# Fitting an antibody to a YegJ family protein

How can an antibody grip a surface crowded with carboxylates, with only scattered hydrophobic side chains between them? Burying a charge costs water, so polar partners and nonpolar packing must be placed together. That is the problem posed by this site on a YegJ family protein from Labrys monachus.

Target: MKRGHAILTGLAVLWLAAAQGPGAANARHVPRSAEEGGIDVVAPDDPEMLAAISEARHRLAEFVAVLDGRTEDVSSLAVKIPIVDGDNTEYLWVNELSHDGDVFVGTVANDPVVVGNVVLGQRISFGKEQISDWHYVKNGRMRGSFTTCVELSRENPDEARALKLEIGLTCDEGT

Starting Fv: VH: QVQLVQSGAELKKPGASVKLSCKASGYTFTRFNISWVKQATGQGLEWIGEINPRADRTYYNEKFKGRATLTADKSTSTAYMELRSLRSEDSAVYFCARSMFFIGFAIWGTGTTVTVSS VL: DIQMTQSPSSLSASVGDRVTITCKASDHINGDLAWYQQKPGQAPRLLISGTSRRRTGVPSRFSGSGTGKDYTLTISSLQPEDFATYYCQQKGYIPYTFGGGTKVEIK

Predicted structure:
């Protein structure tokens, strides 16, 4: 996405910087994403990834309903958001979520590789519109992770199959 | 198949250092973290630390910080743990394990026995 | 650090018995609890992750439950191959911490 970098640069950086405090490297907040953080730069000519982001956004109400009404049989709730640092954009998973309306707060759940303005375990604030993917686990099955499914479709098939089994991801809707 | 193959047994004197290796195969090395776990004979499991080979980031149990150093070589898909200033209580089996956050340690190395004696 | 207090430290049981092992965290761990089985001379084997998710190839007689600080591993009908030491582990917070273990022995 040629403009994806520019869309998020000013707003995402300002939001994240304003929400972050010096205690963000709290050792008690370990990342909880099943997907140790690949750099997910969304190119403007990557139609499969753009479609996955669109699907995640289309179904975001499902995730929010689960987050708000979660029971003990739901776990591993996380969203993926773009973090902008200068000319760099990196998509990171964020967990331990809460929200008030369209403003979310969560904990950075991946080690950044490209960006330097956030660290693993840091509490950050972001808007609902920044959510590019989400997932949760219920009954041993991971729901969501639409962008992860695109990434896995591009991996060695045996490695992808093994990982999907380990995390409970089927990469098809409702099954 | 996913494997973590660890280096062979080590016999060391007190005050020496040891560097253990953990070679990964069958998966993309940079996609997962590697944790190290100590188990003294007849004792429980104690987490030493973890390395993220993609980000080159390390996290340590405070008990081992300053004595343990975790490194990784992405070109050989190998993680290392160096333990310095060895004492008799460092005699143990040391495991590496592939770390998946909320999943736990599903893939373990075979373990390396370290014996520290004068 | 979050301490994991596992009980009992050992138990004796017969084949066919229902076995319950508990693990108490010193603080809330958000359900990121794993259970391992270890036999002498072997690496631990992951049985349960995320409190209740049984791993592929783990028999259905193993089940996990819990919330907040209190977690349980249950073996509904003990088999000869289940005599081993069991460990819980929290992975929600660094440092990751293990329970002290429960040795399940033949009565």
């Amino acid at each position: 996405m040629k403009r994806g970098h520019a869309i998020l640069t000013g707003l995402a950086v300002l939001w994240l910087a304003a929400a972050q405090g010096p205690g963000a490297a709290n050792a008690r907040h370990v990342p909880r994403s099943a997907e140790e953080g690949g750099i997910d730069v969304v190119a403007p000519d990557d139609p499969e990834m753009l479609a996955a982001i669109s699907e995640a956004r289309h179904r975001l109400a499902e995730f929010v309903a689960v987050l708000d009404g979660r029971t003990e049989d739901v776990s591993s709730l996380a969203v993926k958001i773009p973090i902008v640092d200068g000319d760099n954009t990196e998509y990171l998973w964020v967990n331990e979520l809460s929200h008030d309306g369209d403003v979310f707060v969560g904990t950075v759940a991946n080690d950044p590789v490209v960006v330097g303005n956030v660290v693993l375990g840091q509490r950050i604030s972001f808007g609902k519109e920044q959510i590019s993917d989400w997932h949760y686990v219920k009954n041993g099955r991971m729901r969501g992770s639409f962008t992860t499914c695109v990434e896995l479709s591009r991996e060695n098939p045996d490695e992808a199959r093994a990982l999907k089994l380990e995390i409970g991801l089927t990469c098809d809707e409702g099954t | 198949q996913v494997q973590l193959v660890q280096s062979g047994a080590e016999l060391k004197k007190p005050g020496a250092s040891v560097k253990l290796s953990c070679k990964a195969s069958g998966y993309t090395f940079t996609r997962f973290n590697i944790s190290w776990v100590k188990q003294a004979t007849g004792q429980g499991l104690e987490w030493i630390g973890e390395i993220n080979p993609r980000a080159d980031r390390t996290y340590y149990n405070e008990k081992f910080k300053g004595r343990a150093t975790l490194t990784a070589d992405k070109s050989t898909s190998t993680a290392y743990m160096e333990l310095r200033s060895l004492r008799s209580e460092d005699s143990a089996v040391y495991f590496c394990a592939r770390s998946m956050f909320f999943i736990g340690f599903a893939i373990w190395g075979t373990g390396t026995t370290v014996t520290v004696s004068s | 650090d979050i301490q994991m207090t596992q009980s009992p430290s050992s138990l004796s049981a017969s084949v066919g018995d229902r076995v319950t092992i508990t693990c108490k965290a010193s603080d809330h761990i958000n359900g990121d609890l794993a259970w391992y089985q270890q036999k002498p001379g072997q690496a631990p084997r992951l049985l349960i992750s995320g409190t209740s998710r049984r791993r592929t190839g783990v028999p259905s007689r193993f089940s996990g439950s819990g919330t907040g600080k209190d977690y349980t591993l249950t073996i509904s009908s003990l088999q000869p191959e289940d005599f081993a030491t069991y460990y819980c582990q929290q992975k929600g917070y660094i440092p990751y911490t293990f329970g002290g273990g429960t040795k399940v022995e033949i009565k």

All structures and binding changes here come from computation, with none measured. Numbering is sequential along each chain. HC and LC mark the antibody's heavy and light chains, and unprefixed residues are the target's. Each trial modifies the incumbent, the best design so far, and its changes carry forward only if it does better.

## Trial 1

HC Ile107 has no steady contact, while LC Tyr93 rests against Arg28 and His29. What follows from HC Ile107 to Lys with LC Tyr93 to Asp?

Prediction: Binding is greatly diminished, and no reliable pose emerges. Aspartate could complement Arg28, but may not replace a ring's broad surface.

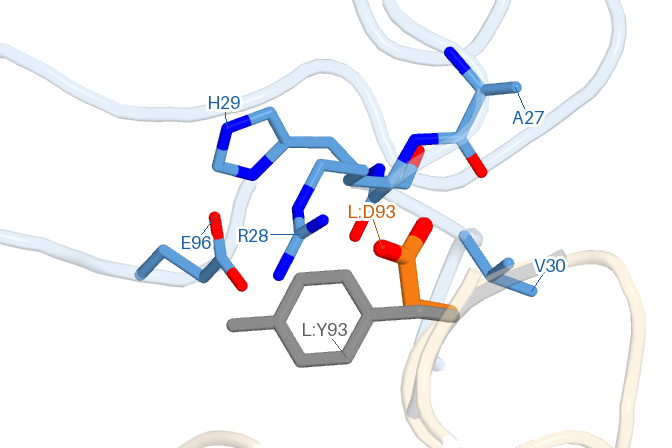
LC Tyr93 to Asp near Arg28 and His29, overlaid on the earlier pose, with the old side chain gray, the new orange and the target's residues blue. Each close-up shows one of several predicted models, with close polar atoms joined by dashes; the text follows the consensus of the predictions, so the two can differ.

## Trial 2

HC Thr28 hydrogen-bonds to Glu159, and HC Arg31 grazes an acidic patch including Glu155. What if both become Tyr?

Prediction: The pair sharply diminishes binding and leaves the placement uncertain. Bulky neutral rings may suit these carboxylates less than a compact hydroxyl and a positive charge.

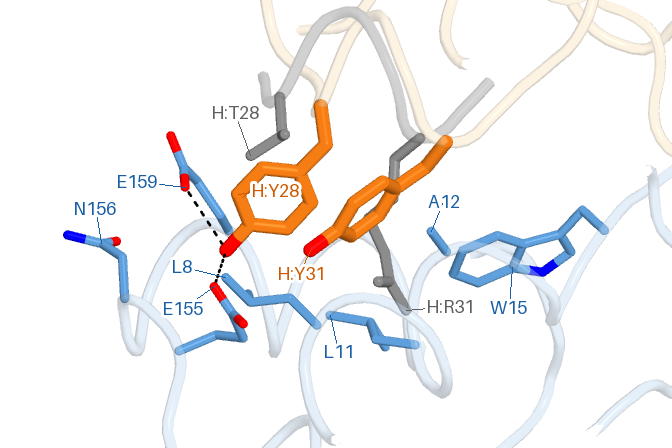
HC Thr28 to Tyr and HC Arg31 to Tyr, with Glu155 and Glu159.

## Trial 3

HC Arg31 skims the acidic patch, and HC Asn52 hydrogen-bonds to Glu36 and Asp111. How do HC Arg31 to Lys and HC Asn52 to Ser fare?

Prediction: Binding falls steeply, without a dependable pose. Lysine keeps the charge, but serine may be too short to reach asparagine's partners.

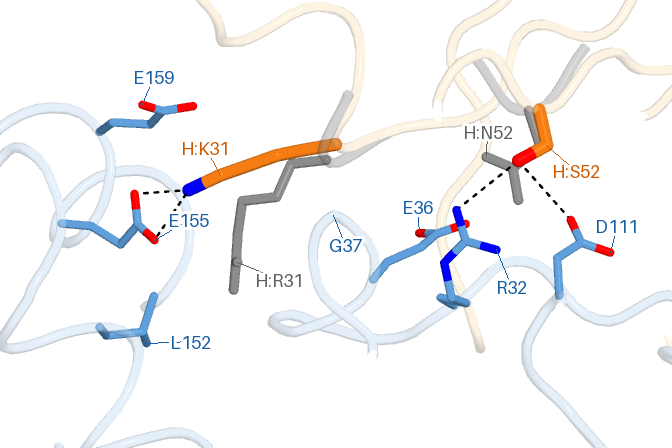
HC Arg31 to Lys and HC Asn52 to Ser, with Glu36, Asp111 and Glu155.

## Trial 4

HC Arg54 lies against Gly37 and Val113; LC Asp27 has no lasting contact. What about HC Arg54 to Ala with LC Asp27 to Ser?

Prediction: The changes greatly diminish binding, and the pose is unresolved. Losing arginine's reach and charge is a plausible cause.

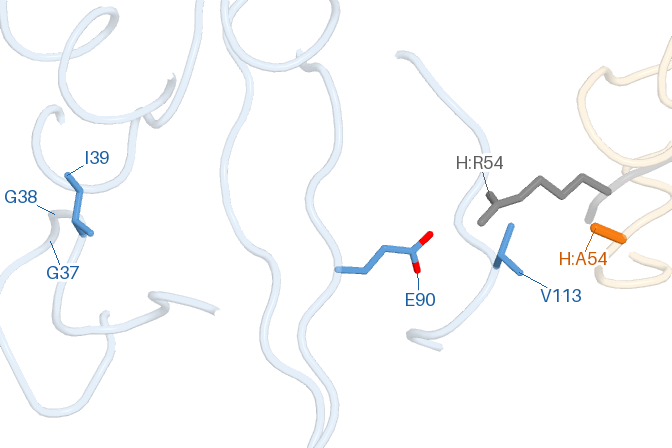
HC Arg54 to Ala, with Gly37 and Val113.

## Trial 5

HC Arg54 meets Gly37 and Val113, and LC Tyr93 meets Arg28 and His29. What do HC Arg54 to Phe and LC Tyr93 to Ser do?

Prediction: Binding is diminished, again with no trustworthy pose. Bulk alone may not substitute for arginine, although the lost tyrosine could equally be responsible.

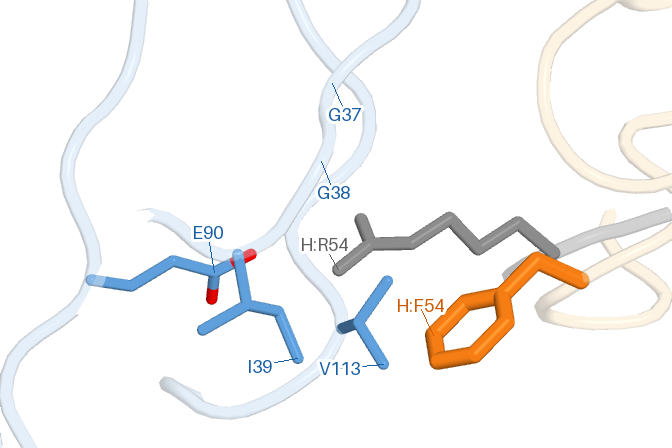
HC Arg54 to Phe near Gly37 and Val113, overlaid on the earlier pose.

## Trial 6

HC Arg57 and HC Tyr59 contact Asp111, the latter through a hydrogen bond. HC Phe102 sits against Ser76, Val137 and Met142. What if they become Gly, Phe and Leu, respectively?

Prediction: A large loss of binding follows, with no clear placement. Removing both a charge and a hydroxyl beside Asp111 probably hurts, and leucine offers less packing surface.

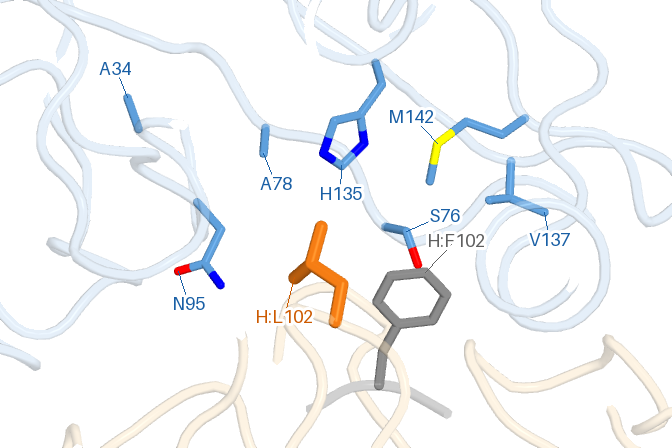
HC Phe102 to Leu, with Ser76, Val137 and Met142.

## Trial 7

HC Arg31 borders several glutamates, and LC Arg55 hydrogen-bonds to Glu166's backbone. What comes of HC Arg31 to Glu with LC Arg55 to Pro?

Prediction: Binding is strongly diminished and the pose is in doubt. Glutamate likely repels its acidic neighbors, while proline cannot donate a hydrogen bond.

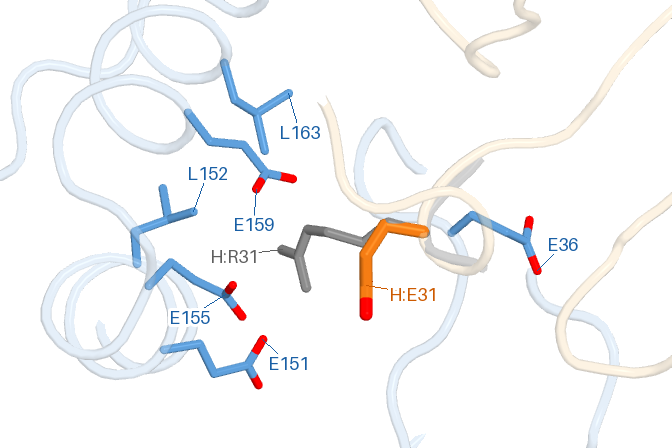
HC Arg31 to Glu near Glu155 and Glu159, overlaid on the earlier pose.

## Trial 8

HC Tyr59 hydrogen-bonds to Asp111 and touches Leu120; LC Ile29 has no steady partner. How do HC Tyr59 to Trp and LC Ile29 to Val compare?

Prediction: They diminish binding, and the antibody sits differently. Tryptophan still meets Asp111 but loses the hydrogen bond and Leu120, suggesting that tyrosine's hydroxyl matters. The valine just brushes Glu96.

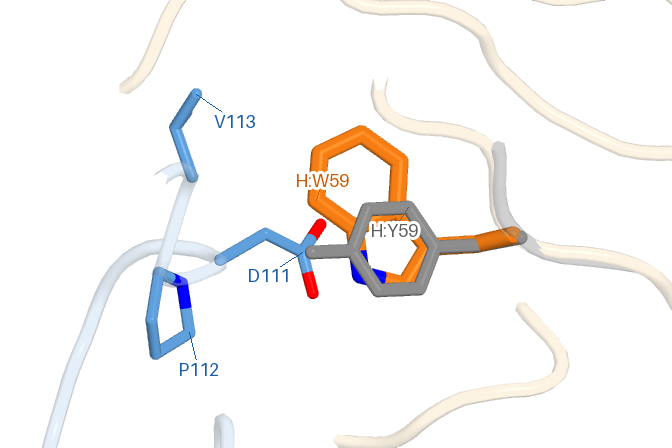
HC Tyr59 to Trp near Asp111, with the old binder overlaid on the new pose.

## Trial 9

HC Phe32 contacts Leu163, and LC Tyr93 contacts Arg28. What happens with HC Phe32 to Trp and LC Tyr93 to Phe?

Prediction: Although both stay aromatic, binding drops heavily and no convincing pose appears. Tryptophan may be too large, or tyrosine's hydroxyl may be missed.

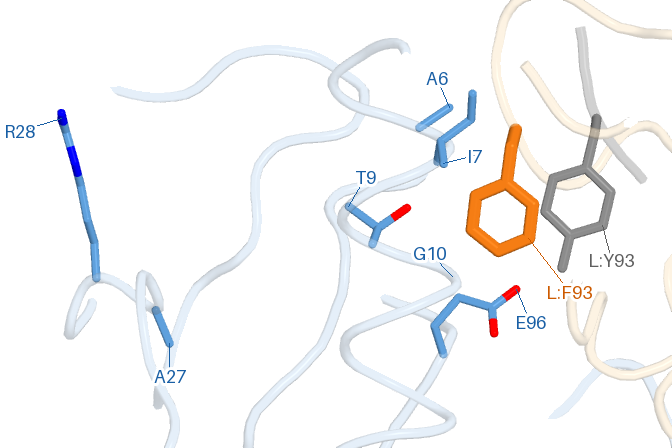
LC Tyr93 to Phe, with Ala27, Arg28 and Glu96.

## Trial 10

LC Asn30 has no steady contact, and LC Gly92 shares a backbone hydrogen bond with Val30. What results from LC Asn30 to Asp with LC Gly92 to Tyr?

Prediction: The pair boosts binding and becomes the incumbent. Aspartate forms a salt bridge with Arg70, touches Ser75 and hydrogen-bonds to Ser76's backbone, while tyrosine only grazes Arg28 through Val30 and Glu96. These gains apparently outweigh the lost backbone bonds to Val30 and Glu166.

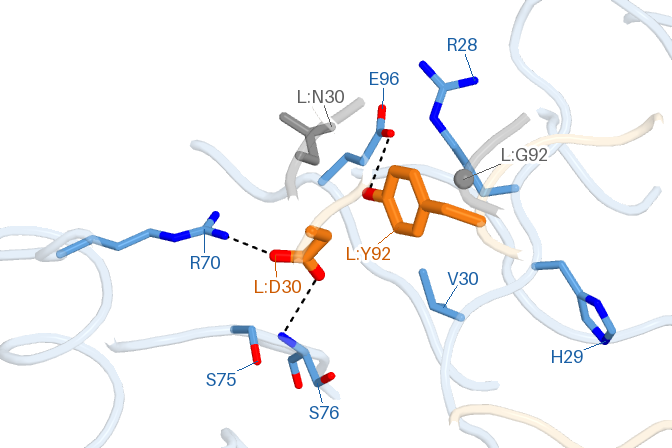
LC Asn30 to Asp and LC Gly92 to Tyr, with Val30, Arg70, Ser76 and Glu96.

## Trial 11

HC Tyr59 still bonds to Asp111, while LC Tyr96 lacks a steady partner. What about HC Tyr59 to Ile with LC Tyr96 to Phe?

Prediction: Binding is greatly diminished. Isoleucine loses Asp111 and scarcely reaches Leu120, and phenylalanine gains nothing. As with the Phe and Trp variants of HC Tyr59, the missing hydroxyl is a likely factor.

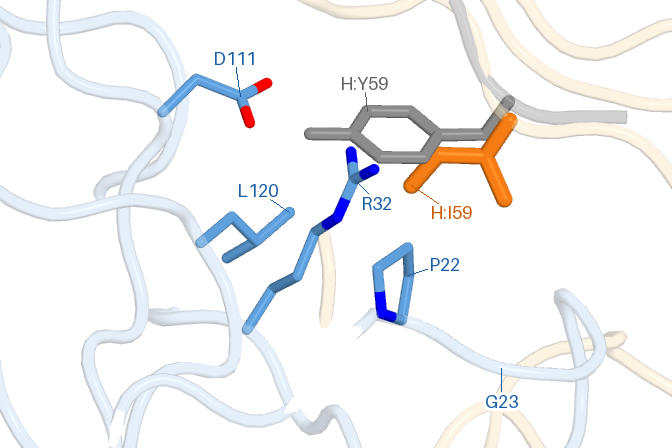
HC Tyr59 to Ile, with Asp111 and Leu120.

## Trial 12

HC Met100 lies against Leu163; LC Gly31 and LC Ser52 make no lasting contacts. What if they become Leu, Lys and Ile, respectively?

Prediction: Together they boost binding, giving a new incumbent. Leucine keeps the Leu163 contact, lysine hydrogen-bonds to Glu72's backbone and lies along Asp73 and Ser75, and isoleucine meets Asn139 and Gly140. The wider light-chain footprint probably helps.

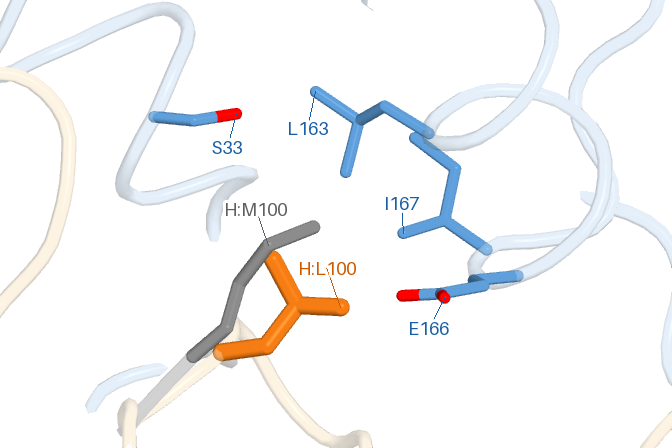
HC Met100 to Leu, with Leu163, Glu166 and Ile167.

## Trial 13

HC Ala106 has no steady contact. LC Arg53 bonds to Glu166's backbone and rests on Ile167. How do HC Ala106 to Arg and LC Arg53 to Ser fare?

Prediction: Binding suffers a large decline. The new arginine pairs with Glu166, but serine loses contact, the pose shifts, and HC Phe102 and HC Ile103 leave Ile167. The salt bridge seemingly cannot repay that packing.

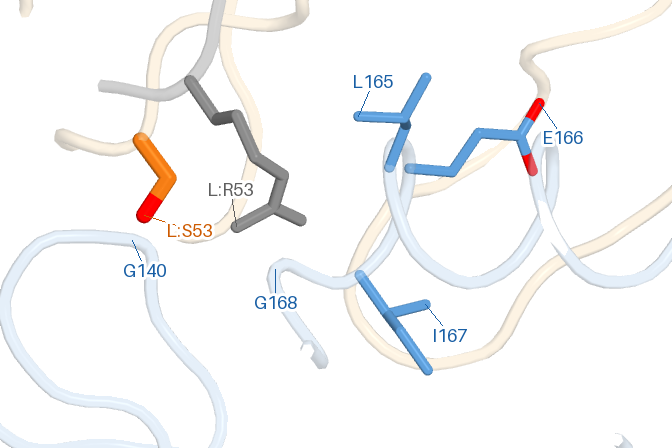
LC Arg53 to Ser, with Glu166 and Ile167.

## Trial 14

HC Phe32 now just grazes Glu159, and HC Ile103 contacts Glu166 and Ile167. What do HC Phe32 to Tyr and HC Ile103 to Val do?

Prediction: Binding gets a boost, and this design becomes the incumbent. Tyrosine brushes Leu163 and valine keeps only Glu166, which explains little. The benefit may be indirect: HC Thr28 regains its hydrogen bond to Glu159, HC Arg98 regains its salt bridge with Glu166, and LC Thr67 bonds to Glu72's backbone.

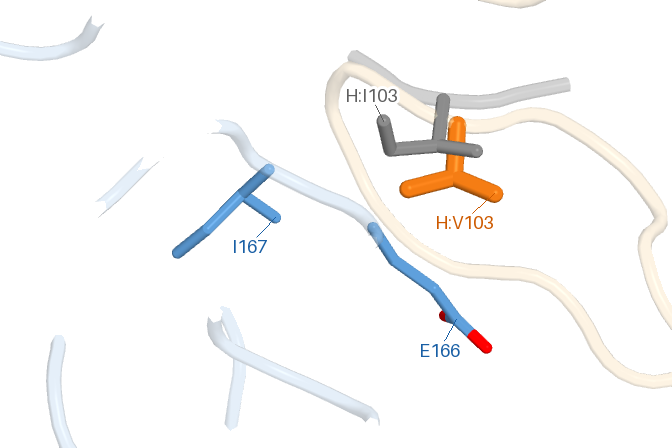
HC Ile103 to Val, with Glu166 and Ile167.

## Trial 15

HC Glu50 grazes His29, LC Asp30 engages Ser75 and Ser76, and LC Tyr96 now hydrogen-bonds to His29. What if they become Lys, Arg and Gln, respectively?

Prediction: The changes sharply diminish binding and shift the pose. Arginine pairs with Glu96 instead of the serines, and neither lysine nor glutamine holds His29. Those lost contacts probably outweigh the new salt bridge.

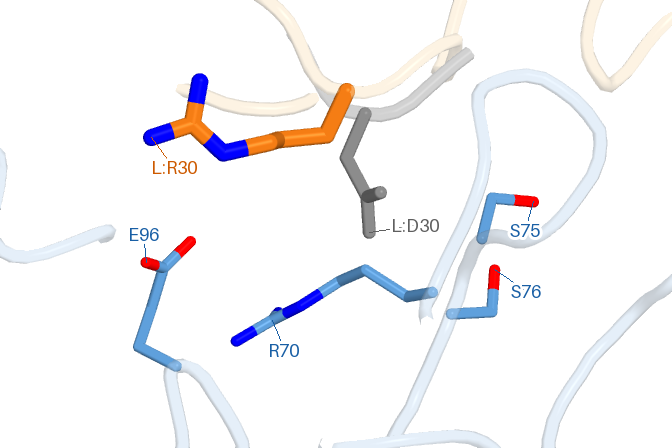
LC Asp30 to Arg, with Ser75, Ser76 and Glu96.

## Trial 16

HC Tyr27 lightly touches Glu159, and HC Val103 rests against Glu166. What follows from HC Tyr27 to Leu with HC Val103 to Pro?

Prediction: Binding is diminished. Leucine still grazes Glu159, proline adds Ile167, and HC Tyr32 gains a hydrogen bond to Glu159, so the contacts do not explain the loss. Proline may constrain the loop unfavorably.

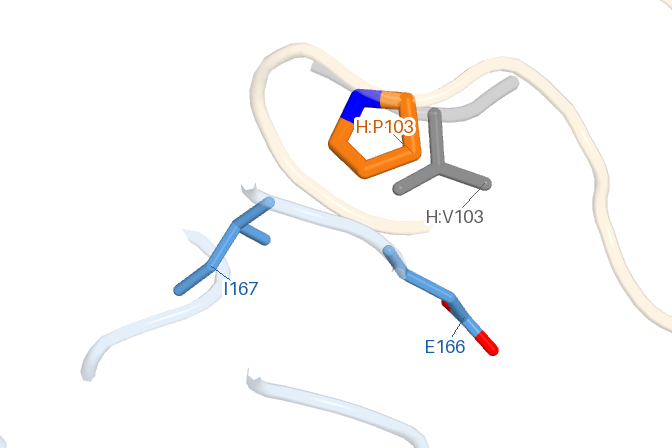
HC Val103 to Pro, with Glu166 and Ile167.

## What the target wants

The best design is that of trial 14, which includes the changes from trials 10 and 12. It is predicted to bind far better than the start, through a confidently modelled interface.

Final Fv: VH: QVQLVQSGAELKKPGASVKLSCKASGYTFTRYNISWVKQATGQGLEWIGEINPRADRTYYNEKFKGRATLTADKSTSTAYMELRSLRSEDSAVYFCARSLFFVGFAIWGTGTTVTVSS VL: DIQMTQSPSSLSASVGDRVTITCKASDHIDKDLAWYQQKPGQAPRLLISGTIRRRTGVPSRFSGSGTGKDYTLTISSLQPEDFATYYCQQKYYIPYTFGGGTKVEIK

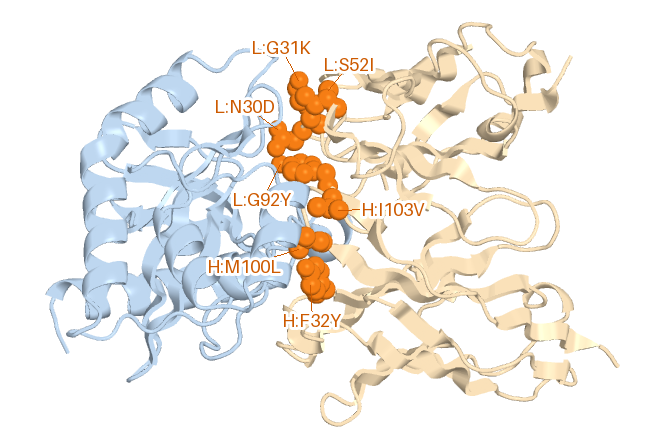
The final complex, with the target pale blue, the binder pale orange and side chains that differ from the start as orange spheres.

Since changes always came in groups, preferences at single positions remain inferences. The predictions favor hydrogen-bond donors and positive charges facing the acids: HC Asn52 and HC Tyr59 at Asp111, HC Thr28 at Glu159, HC Arg31 at Glu155, and HC Arg98 and LC Arg55 at Glu166. Hydrophobic packing comes from HC Leu100 on Leu163 and HC Phe101 on Val30 and Ile167, while the long side chains of HC Arg54 and LC Arg53 cover Val113 and Ile167.

They also favor a broad light-chain contact: an acceptor at LC 30 for Ser76's backbone, lysine at LC 31 near Glu72, isoleucine at LC 52 against Asn139 and Gly140, and tyrosines at LC 92, 93 and 96 around Arg28, His29 and Glu96. They argue against removing hydroxyls or arginines from these contacts, placing an acid beside the glutamates, or trading established packing and hydrogen bonds for a new salt bridge.